# Shaping a nanobody against a Xanthomonadales cytoplasmic protein

The nanobody covers one face of a helix near the target's C-terminus, together with a neighboring strand and loop. The target is a cytoplasmic protein from Xanthomonadales, and the sequence shown may be one domain of it.

Target sequence: MTQVQTRMSRTSELSFNRQALASSQIAVCVYCLKEFQPSRITEWVDEGSGGETALCPFCDIDAVAGFNGEVDSAWVADEHRKQLEYK

Starting nanobody: QVQLQQSGGGLVQAGGSLRLSCAASGRTDSIGWMGWFRQAPGKEREFVGGIILTYNVPTYADSVRGRFTISRDDAKATVYLQMNSLKPEDTAVYYCATDDASSDGTSAGADFIWGQGTQVTVSS

The two are predicted to dock like this:
Amino acid sequence: MTQVQTRMSRTSELSFNRQALASSQIAVCVYCLKEFQPSRITEWVDEGSGGETALCPFCDIDAVAGFNGEVDSAWVADEHRKQLEYK
Amino acid sequence: QVQLQQSGGGLVQAGGSLRLSCAASGRTDSIGWMGWFRQAPGKEREFVGGIILTYNVPTYADSVRGRFTISRDDAKATVYLQMNSLKPEDTAVYYCATDDASSDGTSAGADFIWGQGTQVTVSS
Repeated sequence: MTQVQTRMSRTSELSFNRQALASSQIAVCVYCLKEFQPSRITEWVDEGSGGETALCPFCDIDAVAGFNGEVDSAWVADEHRKQLEYK
Repeated sequence: QVQLQQSGGGLVQAGGSLRLSCAASGRTDSIGWMGWFRQAPGKEREFVGGIILTYNVPTYADSVRGRFTISRDDAKATVYLQMNSLKPEDTAVYYCATDDASSDGTSAGADFIWGQGTQVTVSS
């Protein structure tokens, strides 16, 4: 009998993420690397018909992703690397 | 305030190895990331690799992945860059960097705290 393991980690992309973040257990900024409750997010960029994108409450960069359960630290690290390479 | 002191570097033949060190001092309790950049003559400074200290996850630029390895010694507040299989194209001044945890930062990389730099020269 095969045991199914459900992995639920990242809930959102870095953009157009208001709805996903509202239902996430934790948020992480991939620029400043702080973890925080999604309820700390008070500022959003209006992306028009695509929806809204969170700004990090600590550094104001639009680099916030949501997670349920554990943070995918490898994904966070790779996104942080991209922030440094694509200035 | 945080200061970064670099050591290591020098001249090595292609295929050789070097290890660079970057020791943090001062108020180090809020450092979340440390990394390495390099700048060759006439080129822009480029990312080499870094480590997210809170997750203990290293990342590398494609040009060095598989050849360079980052490790750490928390007791000494030091990170190391082990450089293997060195190529002449790796010749550069190498800088370690950290993000200033007290910075409110509105631009990527602009407010890093930088080490003094060390020359690595790889002869063919």

All structures and binding outcomes here are computed, and none is measured. Numbering runs sequentially along each chain and follows no antibody scheme. Residues belong to the nanobody unless marked as the target's, and CDR1 to CDR3 are its binding loops. Each candidate is made from, and compared with, the best design so far, initially the starting nanobody.

## 1. G109Y

What does a large ring in CDR3 do?

Result: G109Y leaves predicted binding about the same. Glycine's backbone hydrogen bond to target Y31 gives way to a tyrosine bond to the backbone of target L84, perhaps an even trade.

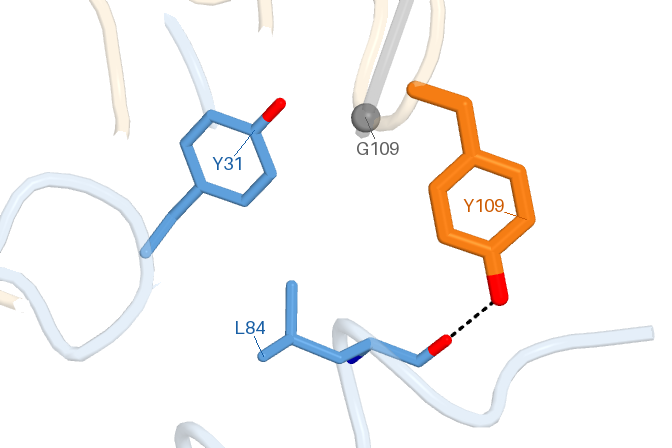
G109Y beside target Y31 and L84, with the old residue gray, the new one orange and target residues blue. Each close-up shows one of several predicted models, with close polar atoms joined by dashes; a bond that most other predictions lack is treated as absent in the text.

## 2. S103D

Does a negative charge in CDR3 matter?

Result: S103D is a comparable predicted binder and is not kept. Serine has no steady partner, and aspartate only grazes target K34.

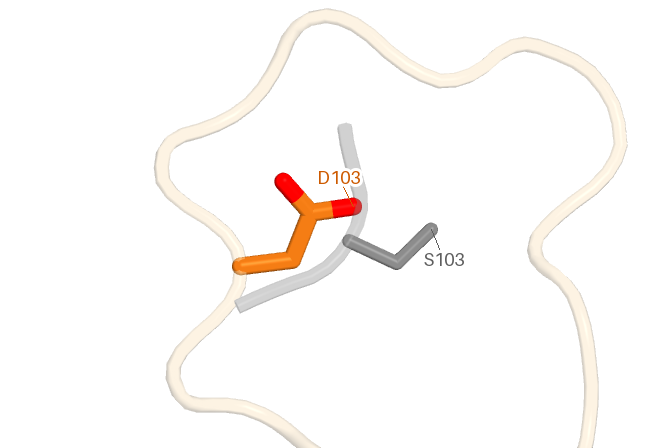
S103D, with the old binder laid onto the new pose and no target residue close enough to draw.

## 3. Y55F

What happens when this CDR2 tyrosine becomes phenylalanine?

Result: Y55F is a far poorer predicted binder. Tyrosine hydrogen-bonds to target E35 and rests against target E35, S73 and V76, whereas the variant cannot be placed reliably. Only a hydroxyl is removed, which suggests that its bond to the carboxylate helps anchor the nanobody.

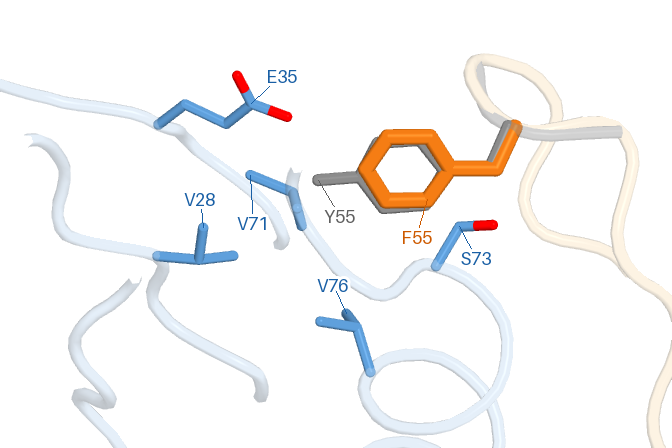
Y55F with target V28, E35, V71, S73 and V76.

## 4. V57S and A108W

How do serine in CDR2 and tryptophan in CDR3 combine?

Result: The candidate is a much poorer predicted binder. V57 originally meets target A77, and A108 meets target Y31; afterward, no dependable binding arrangement emerges. Lost nonpolar contact, added bulk or both could be responsible.

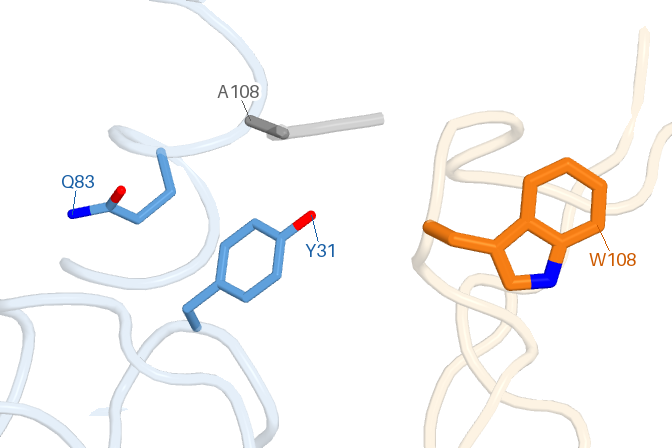
A108W laid onto the earlier pose, near target Y31 and Q83.

## 5. I52Q and G109N

What do amide side chains in CDR2 and CDR3 bring?

Result: They make a far poorer predicted binder. Beforehand, I52 lies against target L33 and A77, and G109 bonds to target Y31. The variant's placement is uncertain. Glutamine may suit that nonpolar patch badly, but its effect cannot be separated from asparagine's.

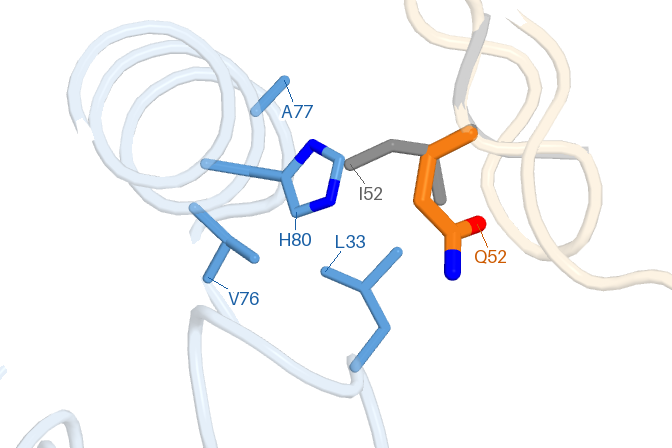
I52Q laid onto the earlier pose, among target L33, V76, A77 and H80.

## 6. T106S and A108P

How does CDR3 respond to serine and a rigid proline?

Result: Predicted binding hardly changes, so the starting nanobody remains the best design so far. S106 brushes target I61, where threonine has no steady contact. P108 keeps alanine's contact with target Y31 and adds target K87, without evident benefit.

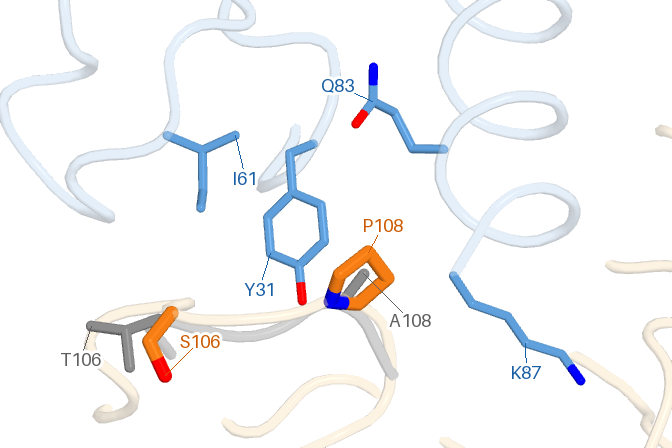
A108P and T106S with target Y31, I61, Q83 and K87.

## 7. I52V and V57I

What if two branched CDR2 residues trade places?

Result: This is a better predicted binder, and both swaps are carried forward. The smaller V52 still reaches target L33 and A77. The longer I57 keeps target A77 and adds target S73, so fuller coverage of the helix may explain the gain.

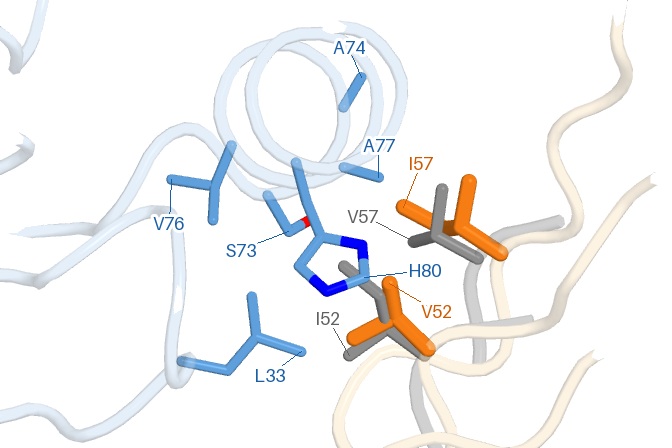
I52V and V57I with target L33, S73, A74, V76, A77 and H80.

## 8. D99Y and D104E

What follows from replacing two CDR3 aspartates?

Result: The pair yields a better predicted binder and joins the best design so far. D99 has no steady partner, while Y99 settles against target Y31. Position 104 loses its faint contact with target F58. The new aromatic contact is the likelier cause, though neither swap is tested alone.

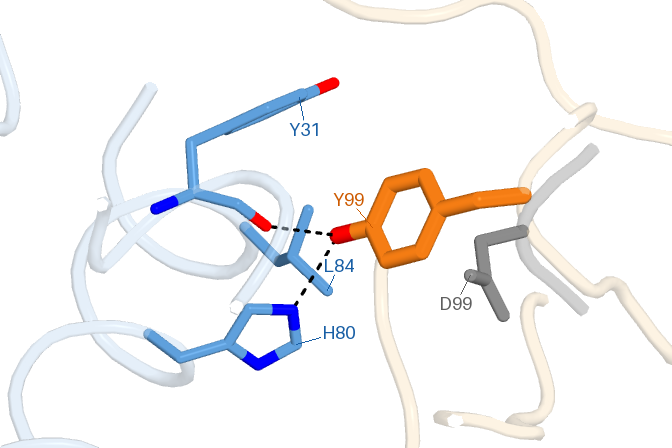
D99Y with target Y31, H80 and L84.

## 9. I57Q and E104W

How do glutamine in CDR2 and tryptophan in CDR3 fare?

Result: The candidate is a poorer predicted binder. Q57 keeps target S73 and A77 and adds target A74. W104 reaches target K34, where glutamate has no partner, and G105 gains a backbone bond to target F58. However, framework D62 loses its backbone hydrogen bond to target E85, along with their close like charges. That lost bond, or a polar amide beside alanines, may outweigh the additions.

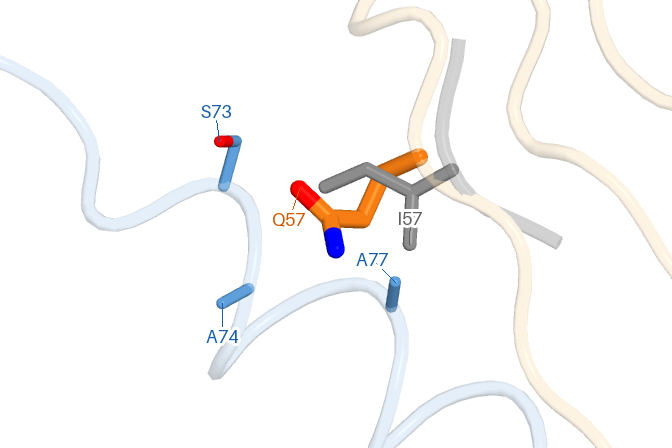
I57Q with target S73, A74 and A77.

## 10. G32Y

Does an added ring in CDR1 make a difference?

Result: G32Y is neither a better nor a poorer predicted binder, and is set aside. Unlike glycine, tyrosine contacts target L33 and K34, and A101 gains a backbone hydrogen bond to that lysine. The contacts do not explain why no gain follows.

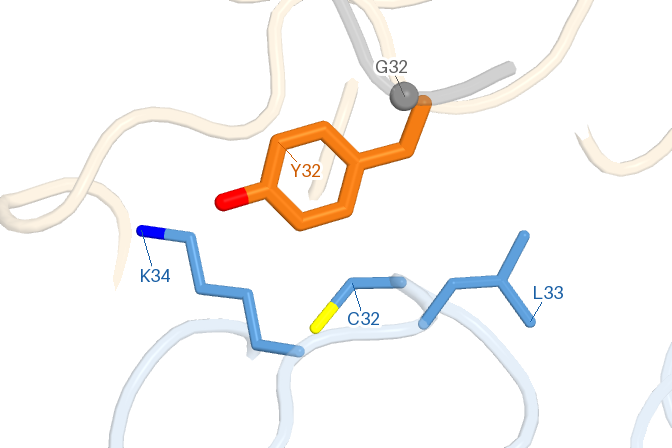
G32Y with target C32, L33 and K34.

## 11. I57V

What if position 57 in CDR2 returns to valine?

Result: The reversal gives a poorer predicted binder. Valine keeps target A77 but loses target S73, and D62 again parts from target E85. New contacts of Y55 with target E35 and Y99 with target H80 do not compensate. This single swap supports a role for isoleucine in the gain of candidate 7.

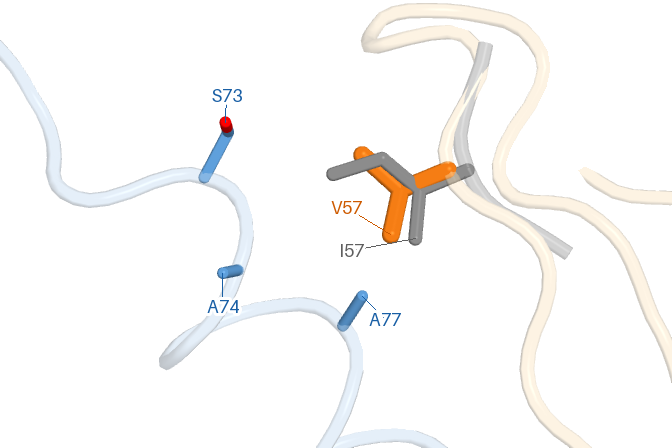
I57V with target S73, A74 and A77.

## 12. Y55K

What does a positive charge do at this CDR2 position?

Result: Y55K is a much poorer predicted binder. Tyrosine bonds to target E35 and lies on target S73 and V76; with lysine, the complex has no trustworthy arrangement. Lysine could in principle pair with glutamate, but charge apparently cannot replace a rigid ring bearing a hydroxyl.

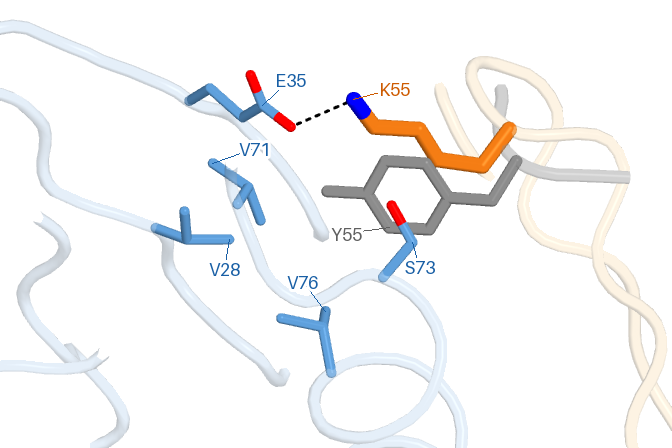
Y55K with target V28, E35, V71, S73 and V76.

## 13. W33L and I57Q

How does leucine in CDR1 pair with glutamine in CDR2?

Result: Together they produce a far poorer predicted binder. W33 spans target L33, H80 and L84, and I57 covers target S73 and A77, but the variant's position is unresolved. Both swaps reduce nonpolar surface, and either could contribute.

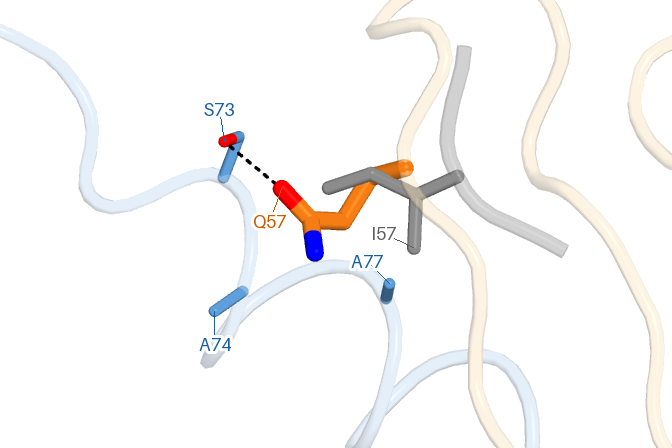
I57Q beside target S73, A74 and A77.

## 14. Y55F and A108T

How does the CDR2 phenylalanine behave now, alongside threonine in CDR3?

Result: This candidate is a poorer predicted binder. F55 retains target S73 and V76 but cannot hydrogen-bond to target E85's counterpart on the strand, E35. T108 loses alanine's glancing contact with target I61, while W33 gains a hydrogen bond to target H80. The drop is milder than in candidate 3, yet again fits a role for the hydroxyl.

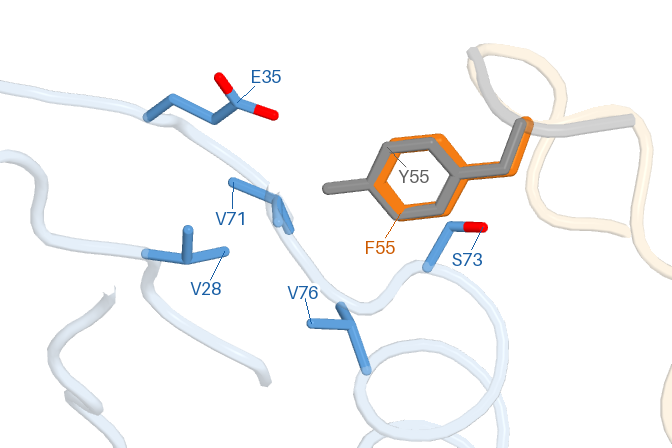
Y55F among target V28, E35, V71, S73 and V76.

## 15. W33L and G109Y

What happens when a CDR1 side chain shrinks and a CDR3 residue grows?

Result: The outcome is a far poorer predicted binder. The nanobody shifts, and its new leucine keeps target L33 and H80 but loses target L84. Y109 meets target D60 in place of glycine's light contacts with target Y31 and I61, and D62 separates from target E85. Since G109Y alone changes little in the starting design, suspicion falls mainly on losing tryptophan.

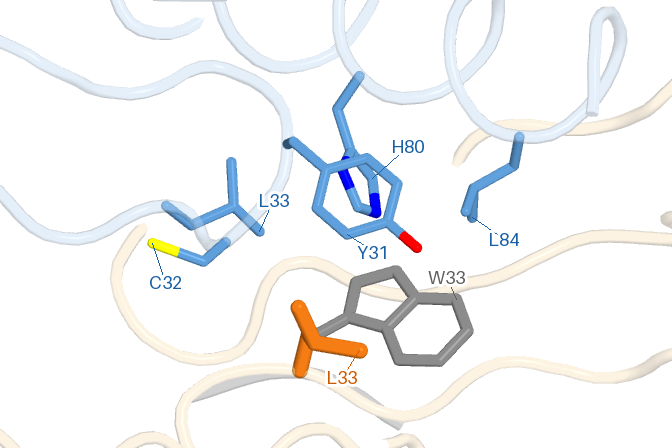
W33L with target Y31, C32, L33, H80 and L84.

## 16. S103D

What does this CDR3 aspartate do in the current design?

Result: S103D is now a better predicted binder and is carried forward. Serine skims target F58, aspartate has no steady contact, and A110 newly rests on target Y31. The effect may be indirect, through loop shape. The contrast with candidate 2 suggests that it depends on the swaps adopted since.

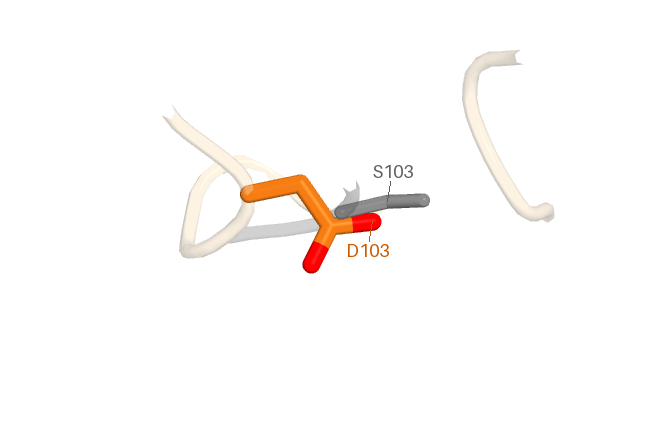
S103D, with no target residue near enough to show.

## 17. G105D and T106D

What do two further aspartates in CDR3 do?

Result: The candidate is a similar predicted binder and is not adopted. Contacts stay marginal: position 105 goes from target P57 and F58 to F58 alone, and position 106 from target P57 and D60 to target F58, C59 and D60.

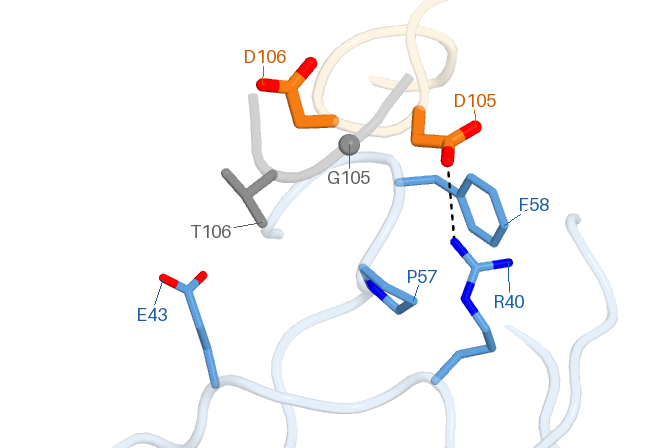
G105D and T106D with target R40, E43, P57 and F58.

## What this target wants from a binder

The best design overall is candidate 16, carrying I52V, V57I, D99Y, S103D and D104E. It is a far better predicted binder than the start, with a confidently modelled interface.

Final nanobody: QVQLQQSGGGLVQAGGSLRLSCAASGRTDSIGWMGWFRQAPGKEREFVGGIVLTYNIPTYADSVRGRFTISRDDAKATVYLQMNSLKPEDTAVYYCATYDASDEGTSAGADFIWGQGTQVTVSS

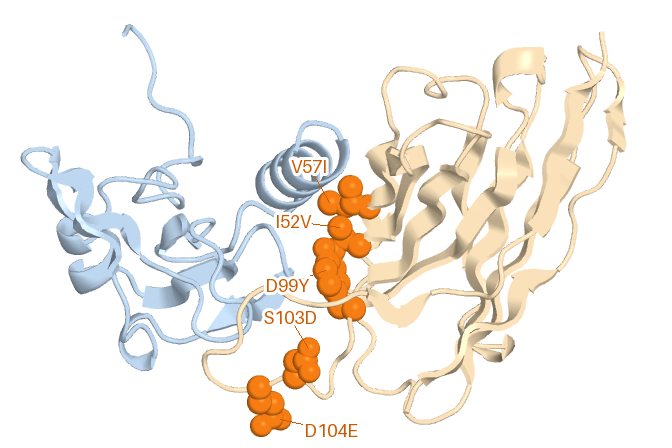
The final complex, with the target pale blue, the nanobody pale orange and side chains that differ from the start as orange spheres.

The predictions favor nonpolar coverage of the target helix: a broad tryptophan at 33 against target H80 and L84, a branched hydrophobic residue at 52 between target L33 and A77, and isoleucine at 57 over target S73 and A77. F37, F47 and F112 gather around target L84, while D62 hydrogen-bonds to target E85 and Y86.

They also favor two tyrosines that combine packing with hydrogen bonds. Y55 bonds to target E35. In the final model, Y99 lies against target Y31 and C32 and bonds to target H80 and the backbone of target Y31. Aspartate at 103 is favored only in the later design.

The predictions argue against replacing Y55 and, less directly because those swaps come in pairs, against shrinking W33 or making positions 52 and 57 polar. Extra contacts from positions 32, 106 and 108 bring no predicted gain, so touching more of the target is not enough.